# Antibody Fv variants against PaaI

The target is the bacterial aromatic compound degradation protein PaaI.

Target sequence: MTDTAATEMIHGLVPLSVTLGITADAAGPDEVVLSLDWAESLTTGGGVLHGGIVMALADTSGAVCAFLNLPEGAGGTTTIESKTNFFAATRSGTVKAHSRPLHVGRRVIVVETEIRGDNGKLAAKTIQSQAVL

Starting Fv, with heavy (HC) and light (LC) chains each numbered sequentially: VH: EVQLVQSGAEVKKPGESLKISCKGSGYKFYAARIGWVRQMPGKGLEWMGLIFIFLSKTEYSPSFQGQVTISADKSITTAYLQWSSLKASDTAMYYCARAVGMLNFVLDSWGQGTLVTVSS VL: DIVMTQTPLSSPVTLGQPASISCRSSQSLEILNGGSALSWLQQRPGQPPRLLIYEASNRFSGVPDRFSGSGAGTDFTLKISRVEAEDVGVYYCMQDKVVPLTFGGGTKVEIK

Modelled complex:
């Protein structure tokens, strides 16, 4: 279910999310949930949602999750690294990224993001580290 | 284009309360960090604090902690700066400014200012 | 708090001549992504501040190319290559690395 306030926040922070049609179902310090619909324009030549698009969704979700956990006094966050393991292809429907913080420190925030399709099956998992700037 | 429109000039007496406003337009309000800056007559700029609209999370300069309240009403895209009891030393121009994105506090858009005069 | 020190306090210049404003911070403004958390603002007489330069050297949209910023670490410079009448005002540097955000004391640019 789309959260309009959260979606506007994501679109304001990440213009790419507008381009890709990303919406937010939830956003807060404990969890960020973003949705992206499969579209032919977002696929490989074989109709599978492009791995780079899955990575873009995960990066957006995780980066915002880290930003919502920004320590008091800090100016912002930036990505140090992000690694995605792919487990299943997406050929239709909607994928959801579920991000949660694994570690919130003064200098580094680590976020885990699980990507799941309509059937609830884990399609990908991302771990990313964000520098506190 | 992003515009921040502030409420009009105020003339007040010591001890009175006051709430001035900063209305955003042409941008996504929930993503904004809105800051307040004081400029005393003939003086430079002093950062007072900010509010991250989506979380309703405020941060204050130590010099202003407990002296003012920063708040927002998301339904009318407006941020506020508020005093419970004004002092003559609060006479100043007050600006709101918008911080950009997730990477930094770049203040890329400024309101026109609200002149507050506090005198007996 | 990071103390920002500007020099000079006043810079009278002849029209068409260059102006140079220095800003020094009490701590490094370098951030982990390699940038510098420093902005330059212009405040014309009777007007609100406006952003000229961000991240030490990036010109904000709509700012004439006669304005340029340079520097890193603790030492930063704003240059106006050819001062025009509309450039009269007070210029501030500002750091945005840590809260509280802090400003330099300002440099008044005026035509002599």

All structures and binding outcomes here come from computed models of the complex, not from measurements.

## CDR-H1, CDR-H2 and the light-chain loops

Round 1 pairs HC F54Y with LC L32V and is predicted to improve binding over the start. HC Y54 keeps the ring's contacts with target A5, A6, M9 and A27 and adds a hydrogen bond to the A27 backbone, a plausible benefit of its hydroxyl. LC V32 settles against target L133, which the leucine only grazes, and the HC F29 and Y30 backbones gain bonds to target E8. Both replacements carry forward.

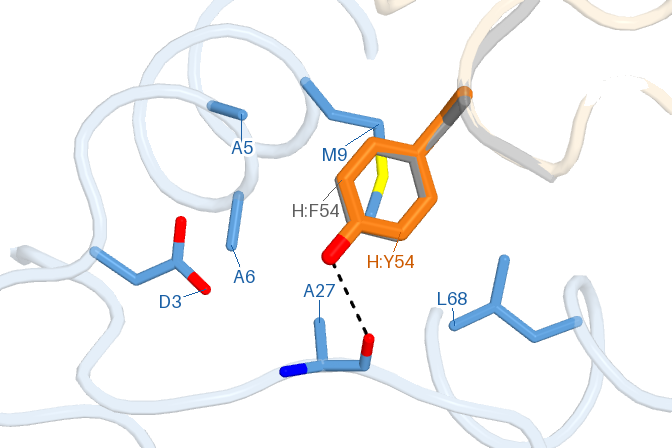
HC F54Y is shown with target A5, A6, M9 and A27, with the old side chain gray, the new one orange and target residues blue. These views use one predicted model apiece and draw its polar contacts as dashes; some don't hold up in repeat predictions, and the text doesn't count them.

Round 2, HC A31V with LC V32Y, scores far below the best design so far. HC V31 loses the alanine's contact with target L13, and HC K28 parts from target H11 and G12, suggesting that a branched side chain fits poorly against this helix. LC Y32 also trades target L133 for I80 and A131, so either replacement may be responsible.

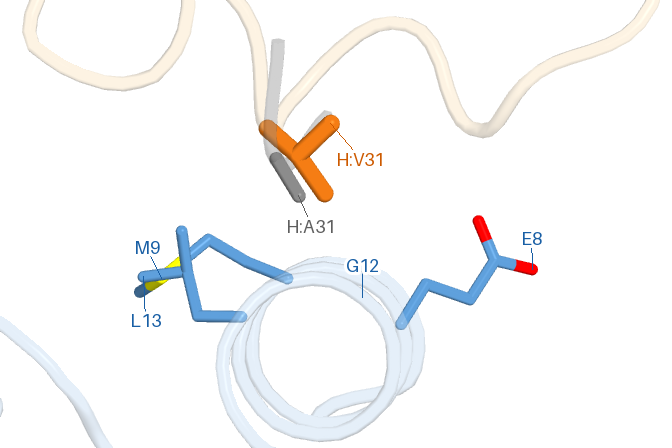
HC A31V is shown beside target M9, G12 and L13.

In round 3, HC Y30L, LC I31L and LC G34L together are predicted to improve binding. HC L30 preserves the tyrosine's contacts with target A5, E8 and M9. Previously without steady contacts, LC position 31 now rests against target L133 and LC position 34 brushes it, while LC V32 shifts to target A131. Extra nonpolar coverage of the target's C terminus may account for the gain, and all three replacements are kept.

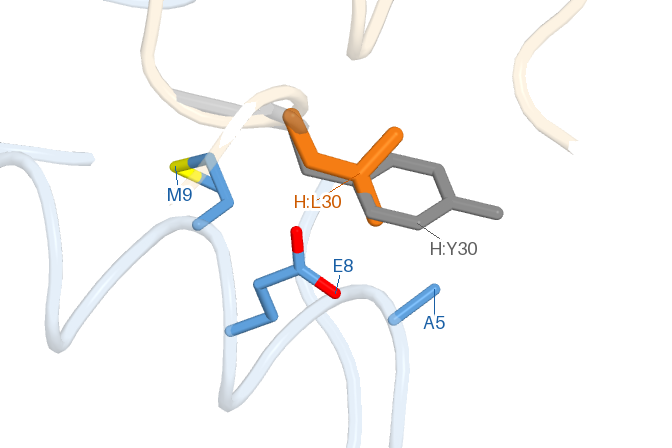
HC Y30L is shown with target A5, E8 and M9.

Round 4 combines HC R33L, HC Y54P and LC K97L, and is predicted to impair binding greatly. The variant cannot be placed reliably on the target, so its contacts are unknown. The new side chains cannot reproduce the hydrogen bonds from HC R33 to target G75 or from HC Y54 to target A27, which may contribute.

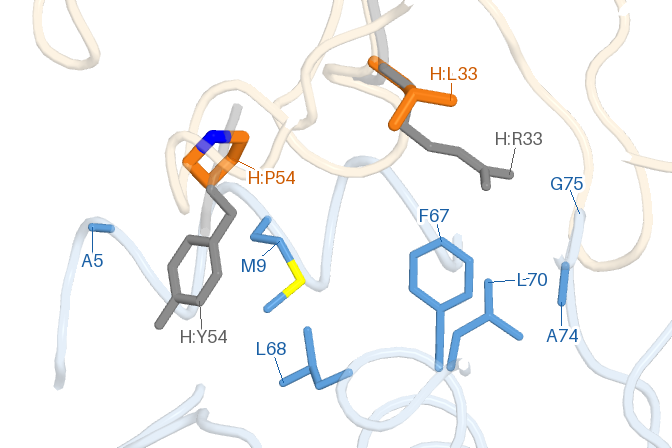
HC Y54P and HC R33L are laid onto the earlier design's pose near target A5, M9, F67 and G75.

## Heavy-chain contacts with the target helices

Round 5 introduces HC Y54F and HC M102L, which score below the best design so far. HC M102 lies among target L13, A63, V64 and F67, whereas leucine reaches only L13 and F67. The longer, flexible methionine probably fills this hydrophobic site better. However, the bonds from HC Y54 to target A27 and from HC K57 to target L70 also disappear.

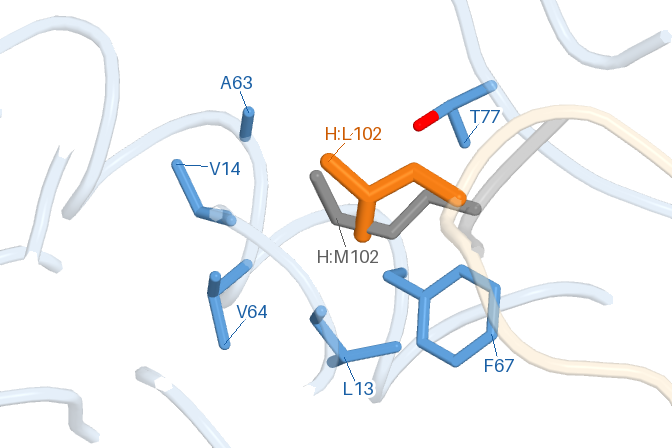
HC M102L is shown among target L13, A63, V64 and F67.

With HC R33Y and HC F52W, round 6 is predicted to impair binding sharply. Both new rings still meet target F67, and HC W52 retains target L68, but HC Y33 lacks the arginine's hydrogen bond to the target G75 backbone. HC Y54 loses target A5 and HC K57 loses its bond to target L70, as though the added bulk displaces CDR-H2.

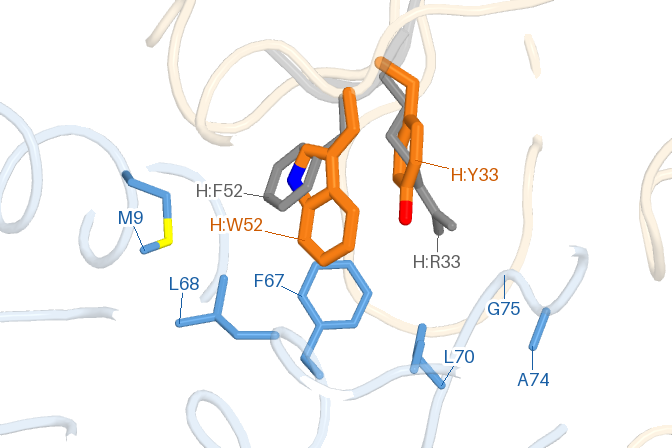
HC R33Y and HC F52W are shown near target F67, L68 and G75.

Round 7, HC K28H with HC V100Q, leaves predicted binding about unchanged and is not carried forward. Histidine covers target E8, H11 and G12 as lysine does, and glutamine, like valine, only skims target G12. Both replacements appear tolerated, although the HC L30 backbone loses its bond to target E8.

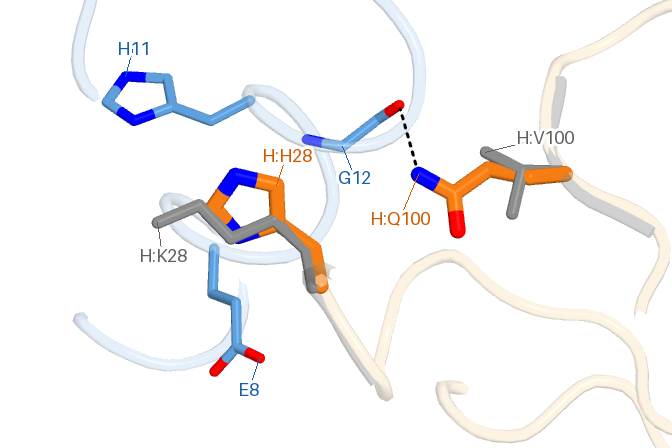
HC K28H and HC V100Q are shown with target E8, H11 and G12.

The round 8 variant, carrying HC K28R, HC Y54F and HC M102F, scores far below the best design so far. HC R28 forms a salt bridge with target E8, and HC F102 adds target V14 to the methionine's contacts. Against this, the bond to target A27 is gone, as are those from the HC F29 and L30 backbones to target E8. These losses may outweigh the new charge pair and wider hydrophobic contact.

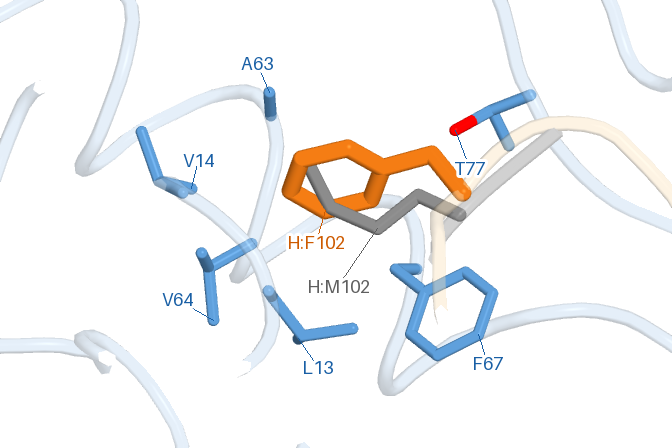
HC M102F is shown with target L13, V14, A63, V64 and F67.

Round 9 joins HC L30N to HC M102Y and is predicted to impair binding. HC N30 bonds to the target A5 backbone but gives up target E8. HC Y102 gains target V14 while losing A63 and V64, perhaps because its hydroxyl suits this nonpolar site poorly. The two effects cannot be separated.

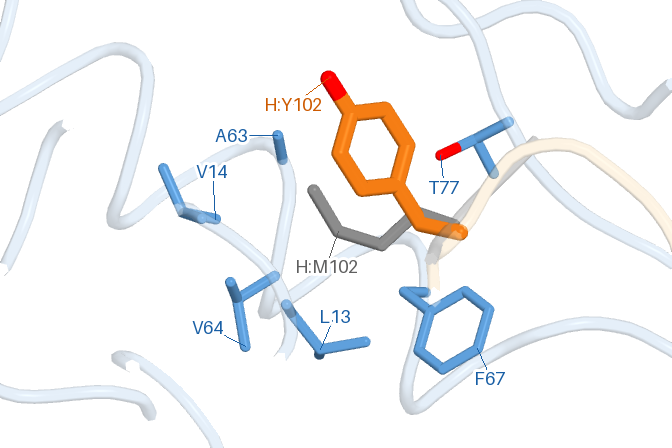
HC M102Y is shown among target L13, V14, A63, V64 and F67.

In round 10, HC K28H, HC Y54F and HC M102F score below the best design so far. As in round 8, HC F102 reaches target V14, while the bond to target A27 and the CDR-H1 backbone bonds to target E8 are lost. The two variants differ only at HC position 28, so the smaller drop here suggests that histidine suits this background better than arginine, despite the latter's salt bridge.

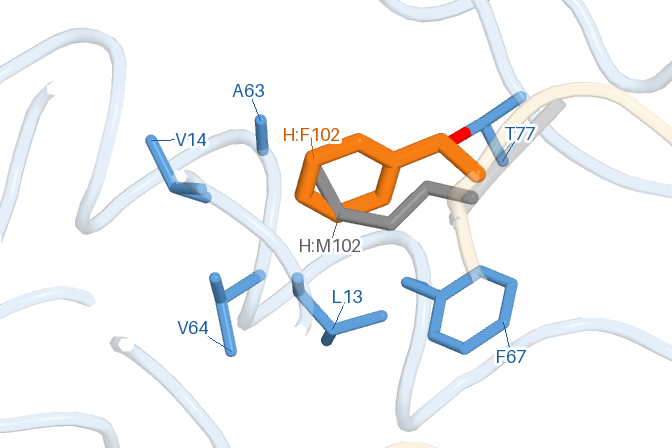
HC M102F is shown beside target L13, V14, F67 and T77.

Round 11 makes the replacements HC A31N, HC M102V and LC V98Q, and is predicted to impair binding severely. No dependable model of the complex emerges, so contacts cannot explain the result. One possibility is that asparagine crowds target M9, G12 and L13 while valine is too short to fill the methionine's site.

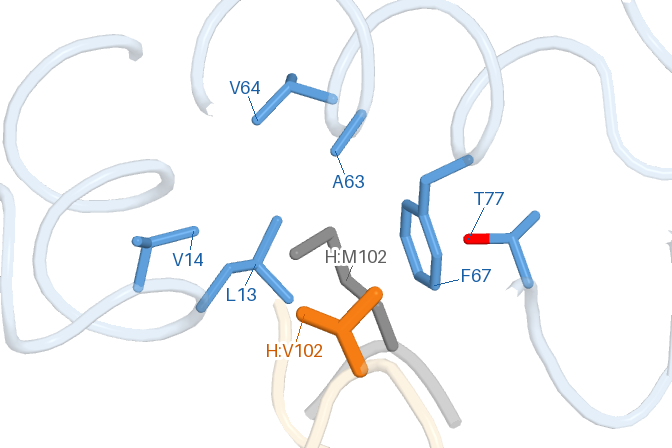
HC M102V is shown with target L13, A63, V64 and F67.

## The target's G73–T78 segment and surrounding contacts

HC L30H and HC F105S, in round 12, score below the best design so far. HC H30 retains the leucine's contacts and adds a hydrogen bond to target E8. HC F105 lies across target A74 and G75, whereas serine hardly reaches G75. Losing the ring's cover over these small loop residues is the likelier cause, though it is not tested alone.

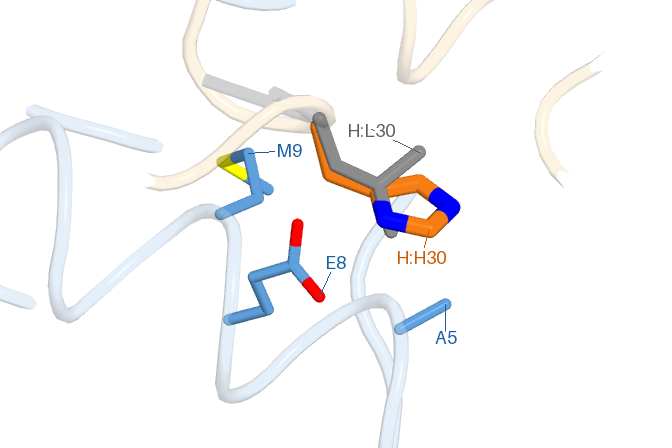
HC L30H is shown beside target A5, E8 and M9.

Round 13 pairs HC L103H with LC V32L and is predicted to improve binding. HC L103 sits only loosely near target G75 through T78, but histidine makes a main-chain hydrogen bond with G76 and bonds to the T77 backbone. A polar ring seems to suit this stretch of accessible backbone. LC K97 gains a main-chain bond with target G75, and LC position 32, again the starting leucine, moves from target A131 to L133. Both replacements are kept, although HC K57 loses its bond to target L70.

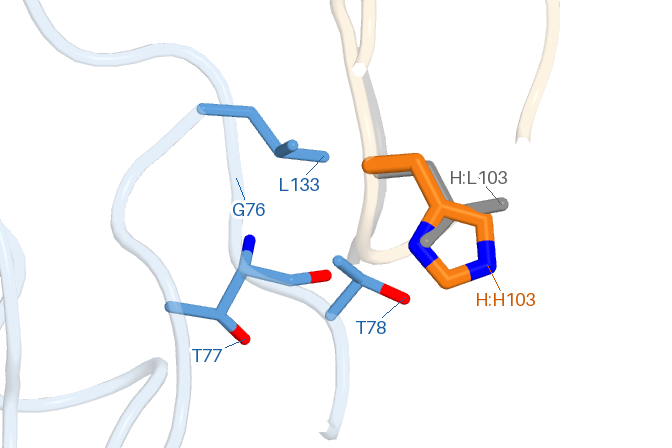
HC L103H is shown with target G76, T77, T78 and L133.

Round 14, HC K57E with LC K97L, scores below this new best design. HC E57 loses the lysine's marginal contact with target L70. LC L97 no longer bonds to target G75, and HC H103 loses its bond with target G76. Since both are main-chain bonds, the replacements probably act by shifting the loops.

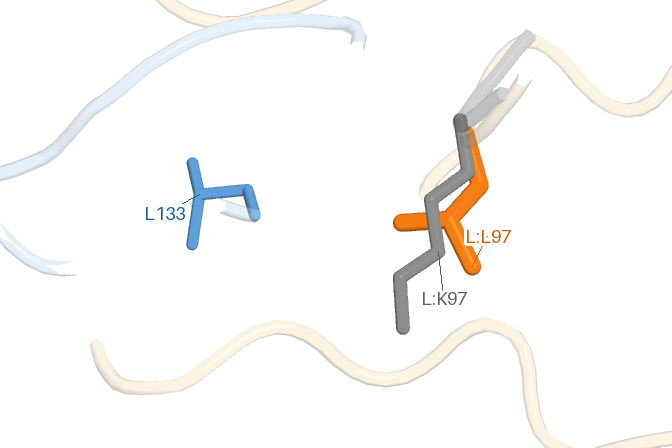
LC K97L is shown near target L133.

In round 15, HC L30F, HC L55P and LC K97R are predicted to impair binding markedly. LC R97 keeps the bond with target G75 and adds one to the target L133 backbone, but HC F30 loses its backbone bond to target E8. HC P55 retains little of the leucine's contact with target L68, and HC F52 loses that residue too, suggesting that proline distorts CDR-H2.

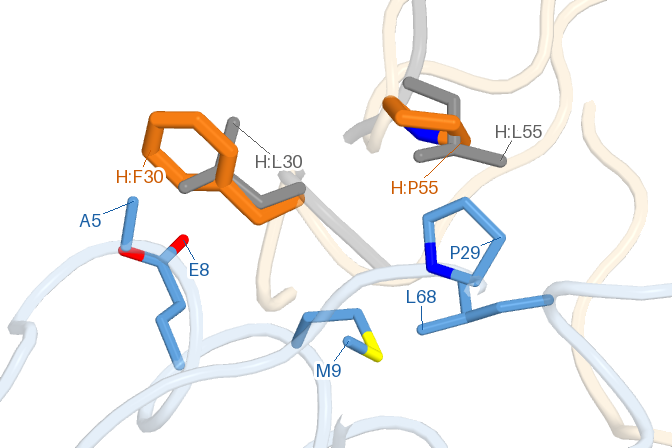
HC L30F and HC L55P are shown with target A5, E8, M9, P29 and L68.

Round 16 introduces HC L55W and HC H103Q and scores far below the best design so far. HC W55 keeps target L68 and adds P29. HC Q103, however, makes neither of the histidine's bonds to target G76 and T77, and the bond from LC K97 to target G75 also goes. Polarity alone seems insufficient at HC position 103, although the tryptophan may share responsibility.

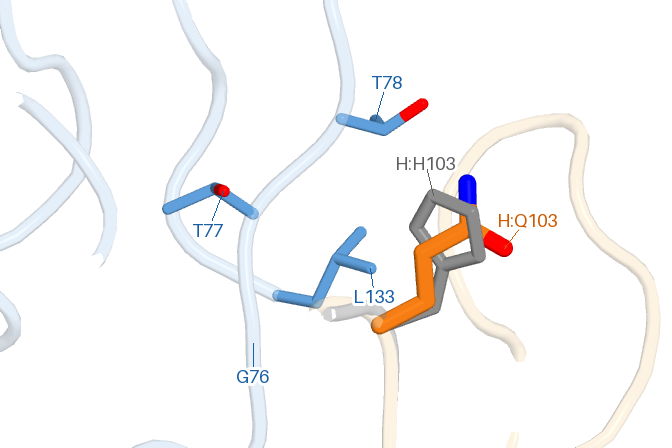
HC H103Q is shown beside target G76, T77 and T78.

## The whole interface

The best design overall comes from round 13. It scores far above the start, has a confidently predicted interface, and differs by HC Y30L, HC F54Y, HC L103H, LC I31L and LC G34L.

Its sequence is: VH: EVQLVQSGAEVKKPGESLKISCKGSGYKFLAARIGWVRQMPGKGLEWMGLIFIYLSKTEYSPSFQGQVTISADKSITTAYLQWSSLKASDTAMYYCARAVGMHNFVLDSWGQGTLVTVSS VL: DIVMTQTPLSSPVTLGQPASISCRSSQSLELLNLGSALSWLQQRPGQPPRLLIYEASNRFSGVPDRFSGSGAGTDFTLKISRVEAEDVGVYYCMQDKVVPLTFGGGTKVEIK

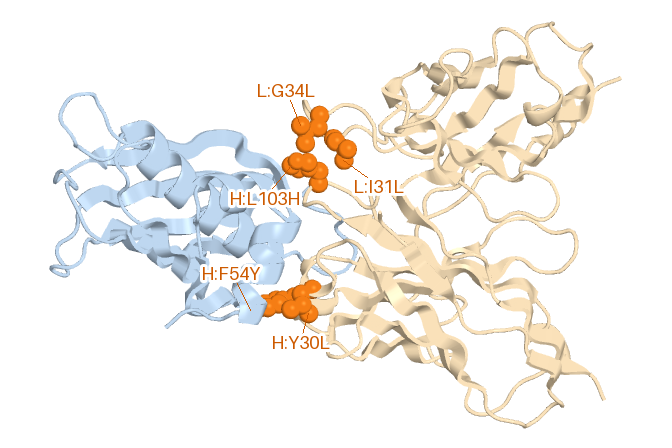
The whole final complex is shown with the target pale blue, the binder pale orange and side chains that differ from the start as orange spheres.

The predictions favor a binder that combines well-fitted hydrophobic side chains with hydrogen bonds to the target backbone, though grouped replacements make each preference an inference. Along the target's N-terminal helix, they favor HC L30, a small HC A31 and lysine or histidine at HC position 28, with the CDR-H1 backbone bonded to target E8 and HC Y54 bonded to target A27. Around target F67 and L68, they favor flexible HC M102, aromatic HC F52 and aliphatic HC L55.

Along target G73 through T77, the models favor hydrogen bonds from HC R33, E59 and H103 and from the LC K97 and V99 backbones, with the HC F105 ring covering target A74 and G75. Leucines in CDR-L1 supply nonpolar contact near target L133.

The predictions disfavor combinations that put proline in CDR-H2, enlarge HC A31, exchange HC M102 for branched or aromatic residues, or remove HC R33, H103 or F105. A new salt bridge or larger ring is not expected to help when it comes at the cost of backbone hydrogen bonds.